# Mutating an antibody Fv against an Asticcacaulis tail protein

The target was a tail protein from Asticcacaulis: METQTVTLSAPIKRGDNEITELTLRKPKGGELRGLSMAQIQMGDVNTHITLIPRIASPVVTEQDMAAMESDDLADVIDTAVGFFMTKAARGLLRNPSTN

Starting Fv (heavy chain HC and light chain LC, each numbered sequentially): VH: QVQLVQSGAEVKKPGSSVKVSCKASGGSIIVSFIGWVRQAPGQGLEWVGSVFALFGVTNYARKFQGRVTITADKSSNIAYMELTSLRFEDTAVYYCARAELSIDKDKFFFGRSGYGVWGQGTTVTVSS VL: QSALTQPPSASGSPGQSVTISCTGTYNDNDLFRKNSWYQQHAGKVPKLMIFEVSKRPSGVPDRFSGSKSGNTASLTVSGLQAEDEADYYCSSSLRFFGQYVFGGGTKLTVL

Co-folded model of the target and the binder:
């Protein structure tokens, strides 16, 4: 299972504990249901507030996402959209034309 | 290293359309935002829209929604901007520009690089 | 319409420093972490001078520096030279990937 981690600069409060890191998994069709692929891929904030709770560990809510600091939210969204980069496309970035 | 070469100047009548091409060489546009920025004579830079070629997703400035279509042909490495229902106010130099993704420790950063590579510009003149 | 406000002009003498401001009024909180600055000489294409607030592309001298405080980004040009006379535009990415806005531009005159 492909996963990526995101460290939060402003932790999410969970009772006496804090969530300081999210692990996101690559979405499958079930997690994508009802969402627009175009809006996911363009980084739409509202769409990602719905998507991220479906793929994150530990469990976070849409309310947690809506209260997230904008820098942390941007990092989480970048990470989620990164799962849609194809293997060929990743190869283009790792072999820059400057070589 | 990447170079953007645009199609030639166009003279158009009001109400018609123009389609400007932007061919990349020295690198692929697939994992890039190709943006379009215009500049009317004596005026500032105005963002028109962009496409991210890999996903085929587009964004347009509100002013141009309904009149502009931006596309990318990944196989030919060419991006296009088509502007319809032309007005005298659309007279401008139209630039294409490239913003590539950045990567750090296998993480991607979308839309953070700015436009580092610019085409030479295409003058579109709308006159009767 | 621009959500970024720049002064229409700025000036300085050779060897001095000039700072150009760019203030945003977005509804999408704190978008300026991704701002960029462009230089455009008359009749030339724009050139990226600063991206991600304070980063310089290769080949841009370190006398060009960027910073941000709150919703205001600043471009500082130190050690002014005659060749720095140009129009300067700030830009910012907005909430969608690849979505940008430009400020109205600042004409920098070297006296």
């Amino acid at each position: 299972m492909e996963t990526q981690t995101v460290t939060l600069s402003a932790p999410i409060k969970r009772g006496d504990n804090e969530i300081t890191e999210l692990t996101l998994r690559k979405p499958k069709g079930g997690e994508l249901r009802g969402l627009s692929m175009a809006q996911i891929q363009m980084g739409d904030v509202n769409t990602h507030i719905t998507l991220i709770p479906r793929i994150a560990s530990p469990v976070v809510t849409e309310q947690d996402m809506a209260a997230m600091e904008s820098d942390d939210l941007a990092d989480v969204i970048d990470t989620a959209v990164g799962f849609f980069m194809t293997k060929a496309a990743r190869g283009l970035l790792r072999n820059p034309s400057t070589n | 290293q990447v170079q953007l070469v645009q199609s030639g100047a166009e003279v158009k009548k009001p109400g018609s359309s123009v389609k400007v091409s932007c061919k990349a060489s020295g690198g692929s546009i697939i994992v890039s935002f190709i943006g379009w920025v215009r500049q009317a004579p004596g005026q500032g830079l105005e963002w028109v829209g962009s496409v991210f070629a890999l996903f085929g997703v587009t964004n347009y400035a509100r002013k141009f929604q309904g009149r502009v279509t931006i596309t990318a042909d990944k196989s030919s490495n060419i991006a296009y901007m088509e502007l319809t229902s032309l007005r005298f106010e659309d007279t401008a130099v139209y630039y294409c520009a490239r913003a590539e993704l950045s990567i750090d420790k296998d993480k991607f950063f979308f839309g953070r690089s700015g436009y580092g590579v610019w085409g030479q510009g295409t003058t579109v003149t709308v006159s009767s | 319409q621009s959500a970024l406000t720049q002064p229409p002009s700025a000036s300085g003498s050779p060897g001095q420093s000039v700072t150009i401001s760019c203030t945003g009024t977005y509804n999408d909180n704190d978008l300026f972490r991704k701002n960029s600055w462009y230089q455009q000489h008359a009749g030339k294409v724009p050139k990226l001078m600063i991206f991600e607030v304070s980063k310089r592309p290769s080949g841009v001298p370190d006398r060009f520096s960027g910073s941000k405080s709150g919703n205001t980004a600043s471009l500082t040009v130190s050690g002014l030279q005659a060749e720095d006379e140009a129009d300067y535009y700030c830009s910012s990415s907005l909430r969608f990937f690849g979505q940008y806005v430009f400020g109205g531009g600042t004409k920098l005159t070297v006296l």

All structures and binding effects were predicted from computer models, not measured.

## 1. HC L101I

HC Leu101, in CDR-H3, packed against target Met85 and Leu93. With isoleucine there, predicted affinity rose over the starting design, making this the running best. Ile101 kept both partners, and HC Phe110 gained a backbone hydrogen bond to target Asp78. Branching nearer the backbone may have settled the loop.

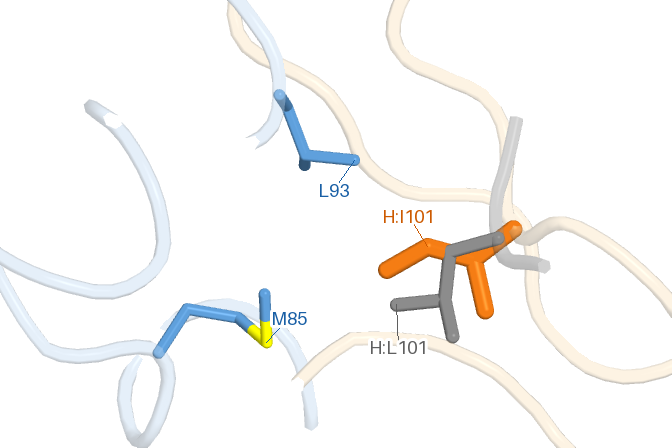
HC L101I beside target Met85 and Leu93, with the old side chain gray, the new one orange and target residues blue. Only one of the repeated predictions is pictured each time, with dashes for its possible hydrogen bonds; the text goes by what most predictions agree on, which may be fewer bonds.

## 2. HC F55Y/F109L and LC F97N

HC Phe55 lay against target Gln41, Val81 and Phe84, while HC Phe109 only grazed Asp75 and Asp78. LC Phe97 shared a backbone hydrogen bond with target Met42 and packed against it, Gly43, Ile77, Asp78 and Val81. The call was that binding went sharply down, and the mutant was dropped. It could not be placed reliably on the target. Added polarity at largely hydrophobic contacts was a plausible cause, though no mutation was isolated.

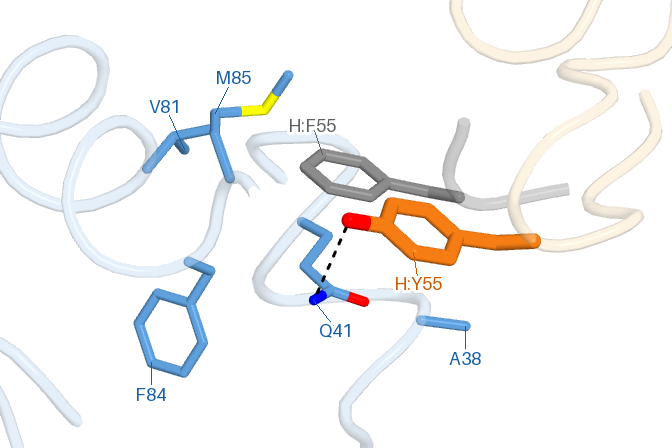
HC F55Y with target Ala38, Gln41, Val81, Phe84 and Met85.

## 3. HC K107T/R112K and LC F97Y

HC Lys107 hydrogen-bonded to the target's Thr5 backbone and touched Thr79. HC Arg112 formed salt bridges with target Asp75 and Asp78, and LC Phe97 sat against Met42 and its neighbors. Judged against the running best, the predicted effect on binding was a large reduction.

The binder shifted: HC Thr107 only brushed target Gln4, HC Lys112 found no stable partner, and LC Tyr97 traded the Met42 hydrogen bond for one to the Gln41 backbone. Keeping a positive charge at 112 did not preserve the salt bridges, but any of the mutations could have been responsible.

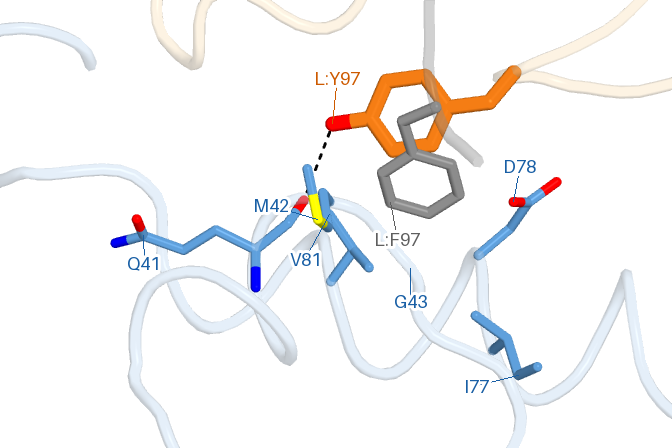
LC F97Y with target Gln41, Met42, Gly43, Ile77, Asp78 and Val81.

## 4. HC I103R

HC Ile103, in CDR-H3, had no lasting contact with the target. With arginine, modelled binding improved, and the mutation joined HC L101I in the running best. Arg103 hydrogen-bonded to the target's Arg90 backbone and packed against Leu93. Its long aliphatic stem and polar tip apparently outweighed the loss of a salt bridge between HC Asp106 and target Arg94.

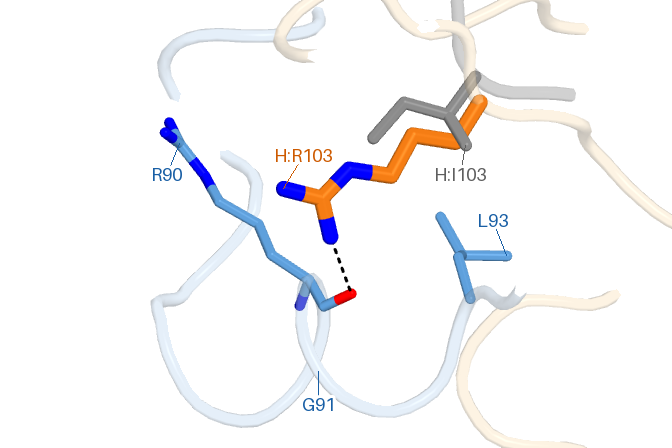
HC I103R with target Arg90, Gly91 and Leu93.

## 5. HC V31W

HC Val31, in CDR-H1, nestled against target Ala89, Leu92 and Leu93. Relative to the running best, tryptophan greatly lowered predicted affinity. It touched the same residues, but HC Leu54, Phe55 and Ile101 lost target Ala89, Val81 and Met85, respectively. The bulky ring probably pried its neighbors off the surface.

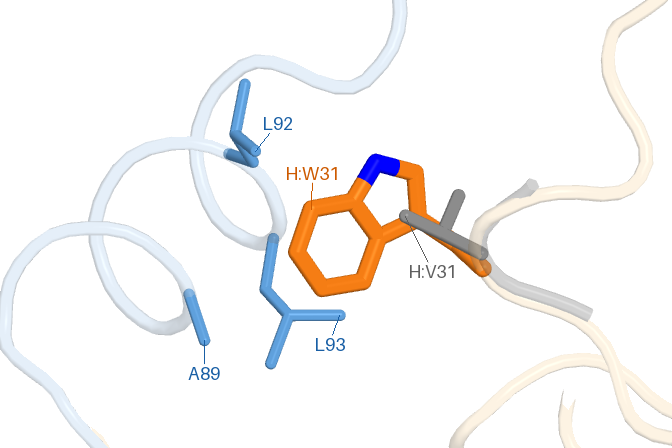
HC V31W with target Ala89, Leu92 and Leu93, the old binder overlaid on the new pose.

## 6. LC K34Y

LC Lys34, in CDR-L1, made only glancing contact with target Asp71. The computed call for tyrosine was that binding stayed about flat, so lysine remained. Tyr34 made no consistent contact, while LC Arg33 picked up packing on target Asp71. The position seemed peripheral.

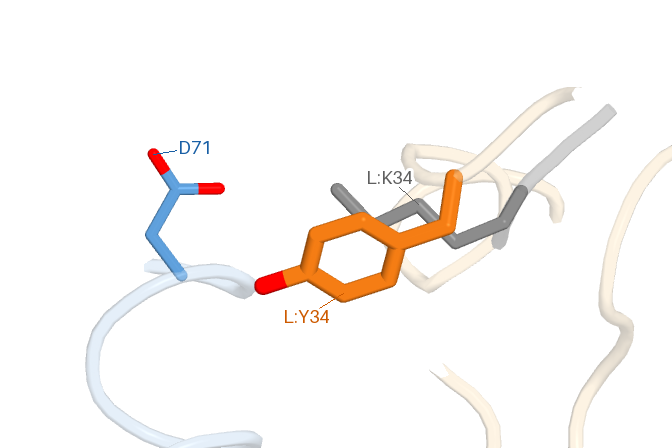
LC K34Y near target Asp71.

## 7. HC F108R

HC Phe108 packed against target Gly82, Met85, Arg90 and Leu93. The predicted effect of arginine on binding was a steep reduction, and no trustworthy pose emerged. A charged group likely suited this mostly nonpolar site poorly, especially beside the target's own arginine.

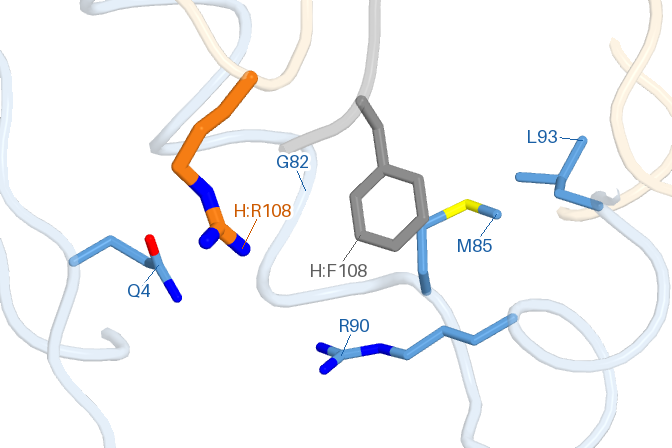
HC F108R overlaid on the earlier design's pose, with target Gln4, Gly82, Met85, Arg90 and Leu93.

## 8. LC F96H

LC Phe96, in CDR-L3, rested on target Met42 and Asp44. With histidine, modelled binding held roughly steady, and the running best was unchanged. His96 kept both contacts and added a hydrogen bond to target Asp44, which perhaps only repaid the cost of stripping water from the polar groups.

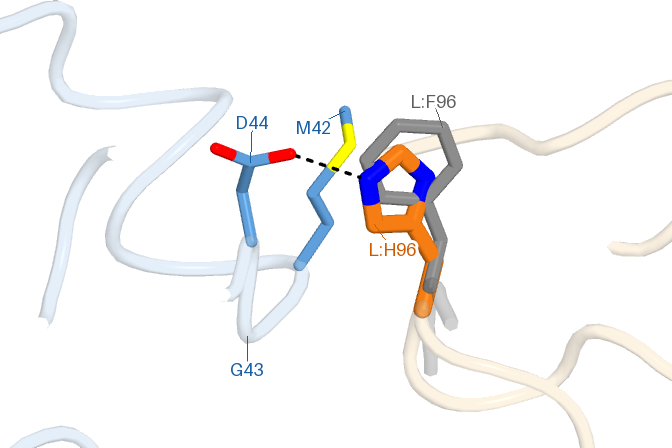
LC F96H with target Met42, Gly43 and Asp44.

## 9. HC R112Y

In the running best, HC Arg112 was salt-bridged to target Asp78. Tyrosine lowered predicted affinity severely. It made no stable contact, and the binder moved. HC Lys107 lost its hydrogen bond, HC Phe108 left target Met85 and Leu93, and LC Asp30 came close to the like-charged target Asp71. Arginine's charge pairing had probably helped hold the binder in register.

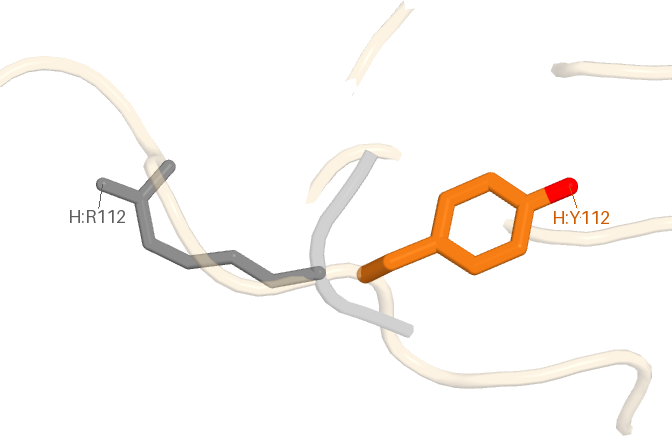
HC R112Y, the old binder overlaid on the new pose, with no target residue near enough to draw.

## 10. HC F109Y and LC F96P/F97I

HC Phe109 skimmed target Asp78, and LC Phe96 touched Met42 and Asp44. LC Phe97 had its backbone bond to target Met42 and packed against it, Gly43, Ile77 and Val81. This time the prediction was that binding went up, and all three mutations entered the running best.

HC Tyr109 remained marginal, LC Pro96 kept Met42, and LC Ile97 kept the backbone bond and all its packing except Ile77. The pose shifted, letting LC Asp28 hydrogen-bond to target Ser70 and HC Phe52 reach Met85. In exchange, HC Phe110 left target Gly82 and Met85, and HC Arg112 lost Asp78. A more compact CDR-L3 may have allowed this reseating, though the credit could not be divided.

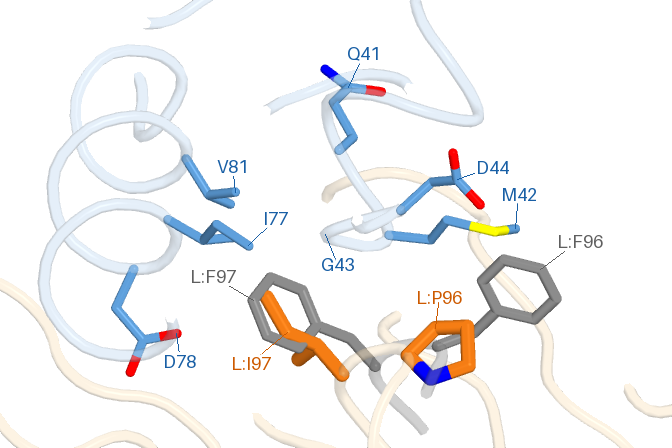
LC F96P/F97I with target Gln41, Met42, Gly43, Asp44, Ile77, Asp78 and Val81.

## 11. LC D28N

LC Asp28 now hydrogen-bonded to target Ser70. Judged against the running best, asparagine reduced predicted binding. It lost that bond, LC Asn29 and Asp30 lost contacts with target Asp71 and Ser70, respectively, and HC Phe52 left Met85. The neutral amide was presumably a poorer acceptor for the serine.

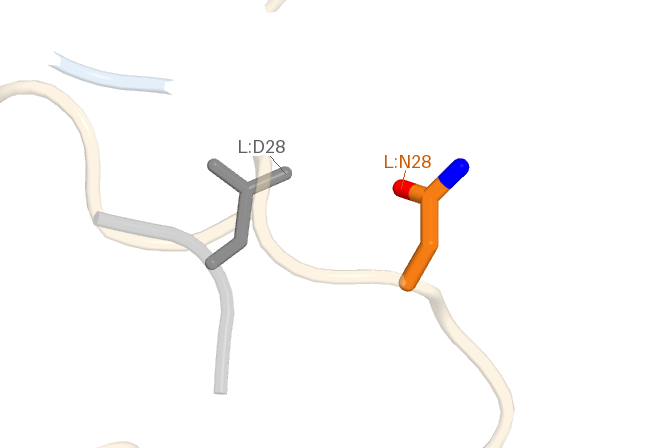
LC D28N, the old binder overlaid on the new pose, with no target residue in drawing range.

## 12. LC D28E

Glutamate kept the charge of LC Asp28, the partner of target Ser70, on a longer side chain. Modelled binding deteriorated. Glu28 had no steady partner, and LC Asn29 lost its backbone bond to target Ser70 and its packing on Asp71. Together with the asparagine result, this suggested that both charge and length mattered.

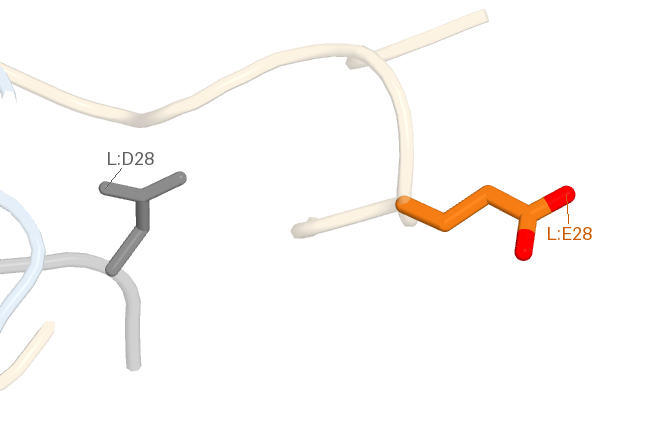
LC D28E, the old binder overlaid on the new pose, with no target residue close enough to show.

## 13. HC F110K and LC R95N/P96L

HC Phe110 packed against target Asp78 and Val81, its backbone bonded to Asp78. LC Arg95 touched target Val45, and LC Pro96 touched Met42. The combination left predicted affinity far below the running best, with no dependable pose. Swapping a packed ring for a charge was one suspect, but the LC mutations could also have contributed.

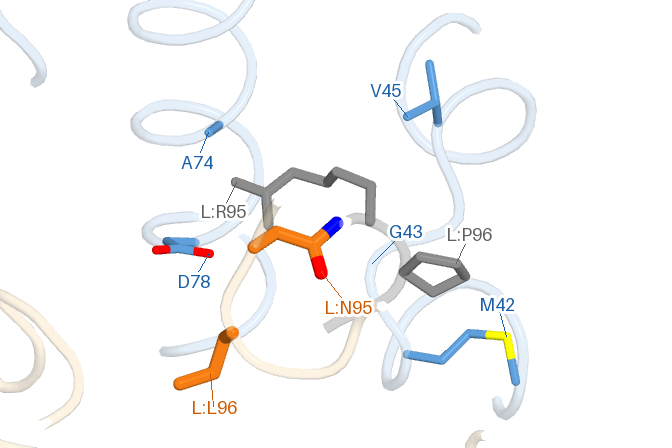
LC R95N/P96L overlaid on the earlier design's pose, with target Met42, Gly43, Val45, Ala74 and Asp78.

## 14. LC P96Y

LC Pro96 contacted only target Met42. The computed call for tyrosine was that binding went down. Tyr96 also reached target Asp44, and HC Phe110 and Arg112 recovered their earlier contacts, but LC Asp28 lost Ser70, and HC Val31 and Phe52 lost Met85. This resembled the arrangement before mutant 10, hinting that proline supported the newer pose.

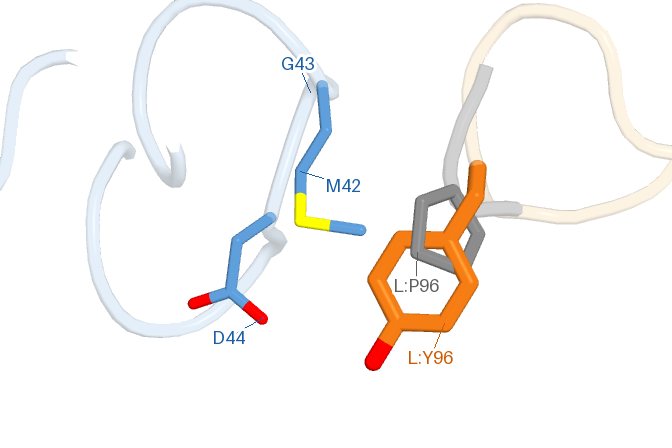
LC P96Y with target Met42, Gly43 and Asp44.

## 15. HC Y109G

HC Tyr109 made only light contact with target Asp75 and Asp78. The predicted effect of glycine on binding was a large reduction. Gly109 still grazed target Asp78, while HC Val31 lost Met85 and HC Arg103 lost Leu93. Direct contacts hardly explained the drop; glycine may have made CDR-H3 too flexible.

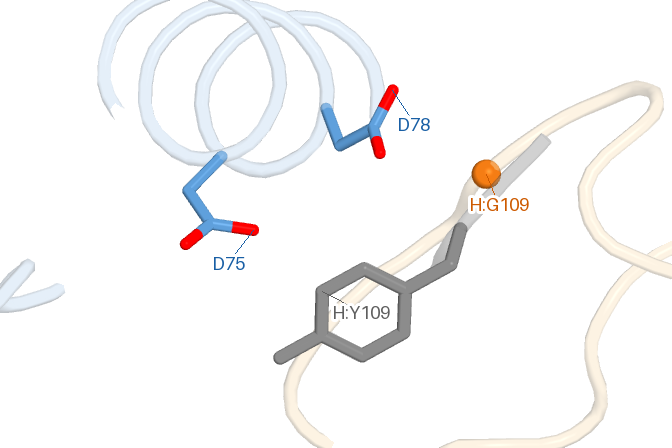
HC Y109G with target Asp75 and Asp78.

## What the predictions favor

Mutant 10 was the overall best, carrying HC L101I/I103R/F109Y and LC F96P/F97I. It had a confidently modelled interface and far better predicted binding than the start.

Final sequence: VH: QVQLVQSGAEVKKPGSSVKVSCKASGGSIIVSFIGWVRQAPGQGLEWVGSVFALFGVTNYARKFQGRVTITADKSSNIAYMELTSLRFEDTAVYYCARAEISRDKDKFYFGRSGYGVWGQGTTVTVSS VL: QSALTQPPSASGSPGQSVTISCTGTYNDNDLFRKNSWYQQHAGKVPKLMIFEVSKRPSGVPDRFSGSKSGNTASLTVSGLQAEDEADYYCSSSLRPIGQYVFGGGTKLTVL

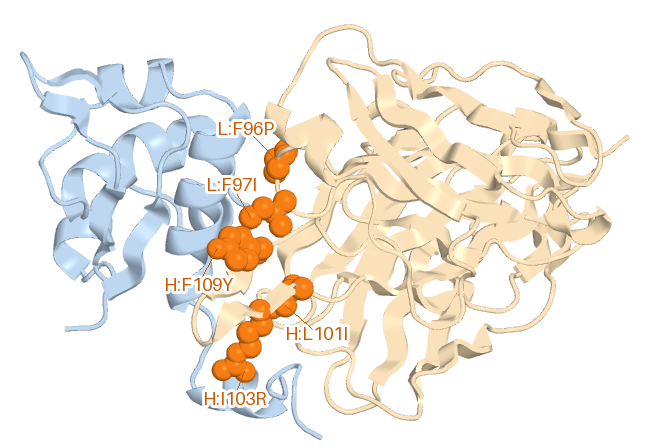
The final complex, with the target pale blue, the binder pale orange and side chains differing from the start as orange spheres.

The predictions favored well-fitted hydrophobic side chains over target Met42, Val81, Met85 and Leu93: HC Val31, Ile101, Phe55, Phe108 and Phe110, plus compact LC Pro96 and Ile97. Around these, they favored HC Arg103 and Lys107 bonding to the target backbone, HC Arg112 facing the acidic Asp75/Asp78 patch, and a short carboxylate at LC 28 for target Ser70.

They disfavored tryptophan at HC 31, arginine at HC 108, tyrosine at HC 112 or in place of LC Pro96, and even conservative swaps at LC 28. They also favored a ring over glycine at HC 109, despite how little that position touched the target.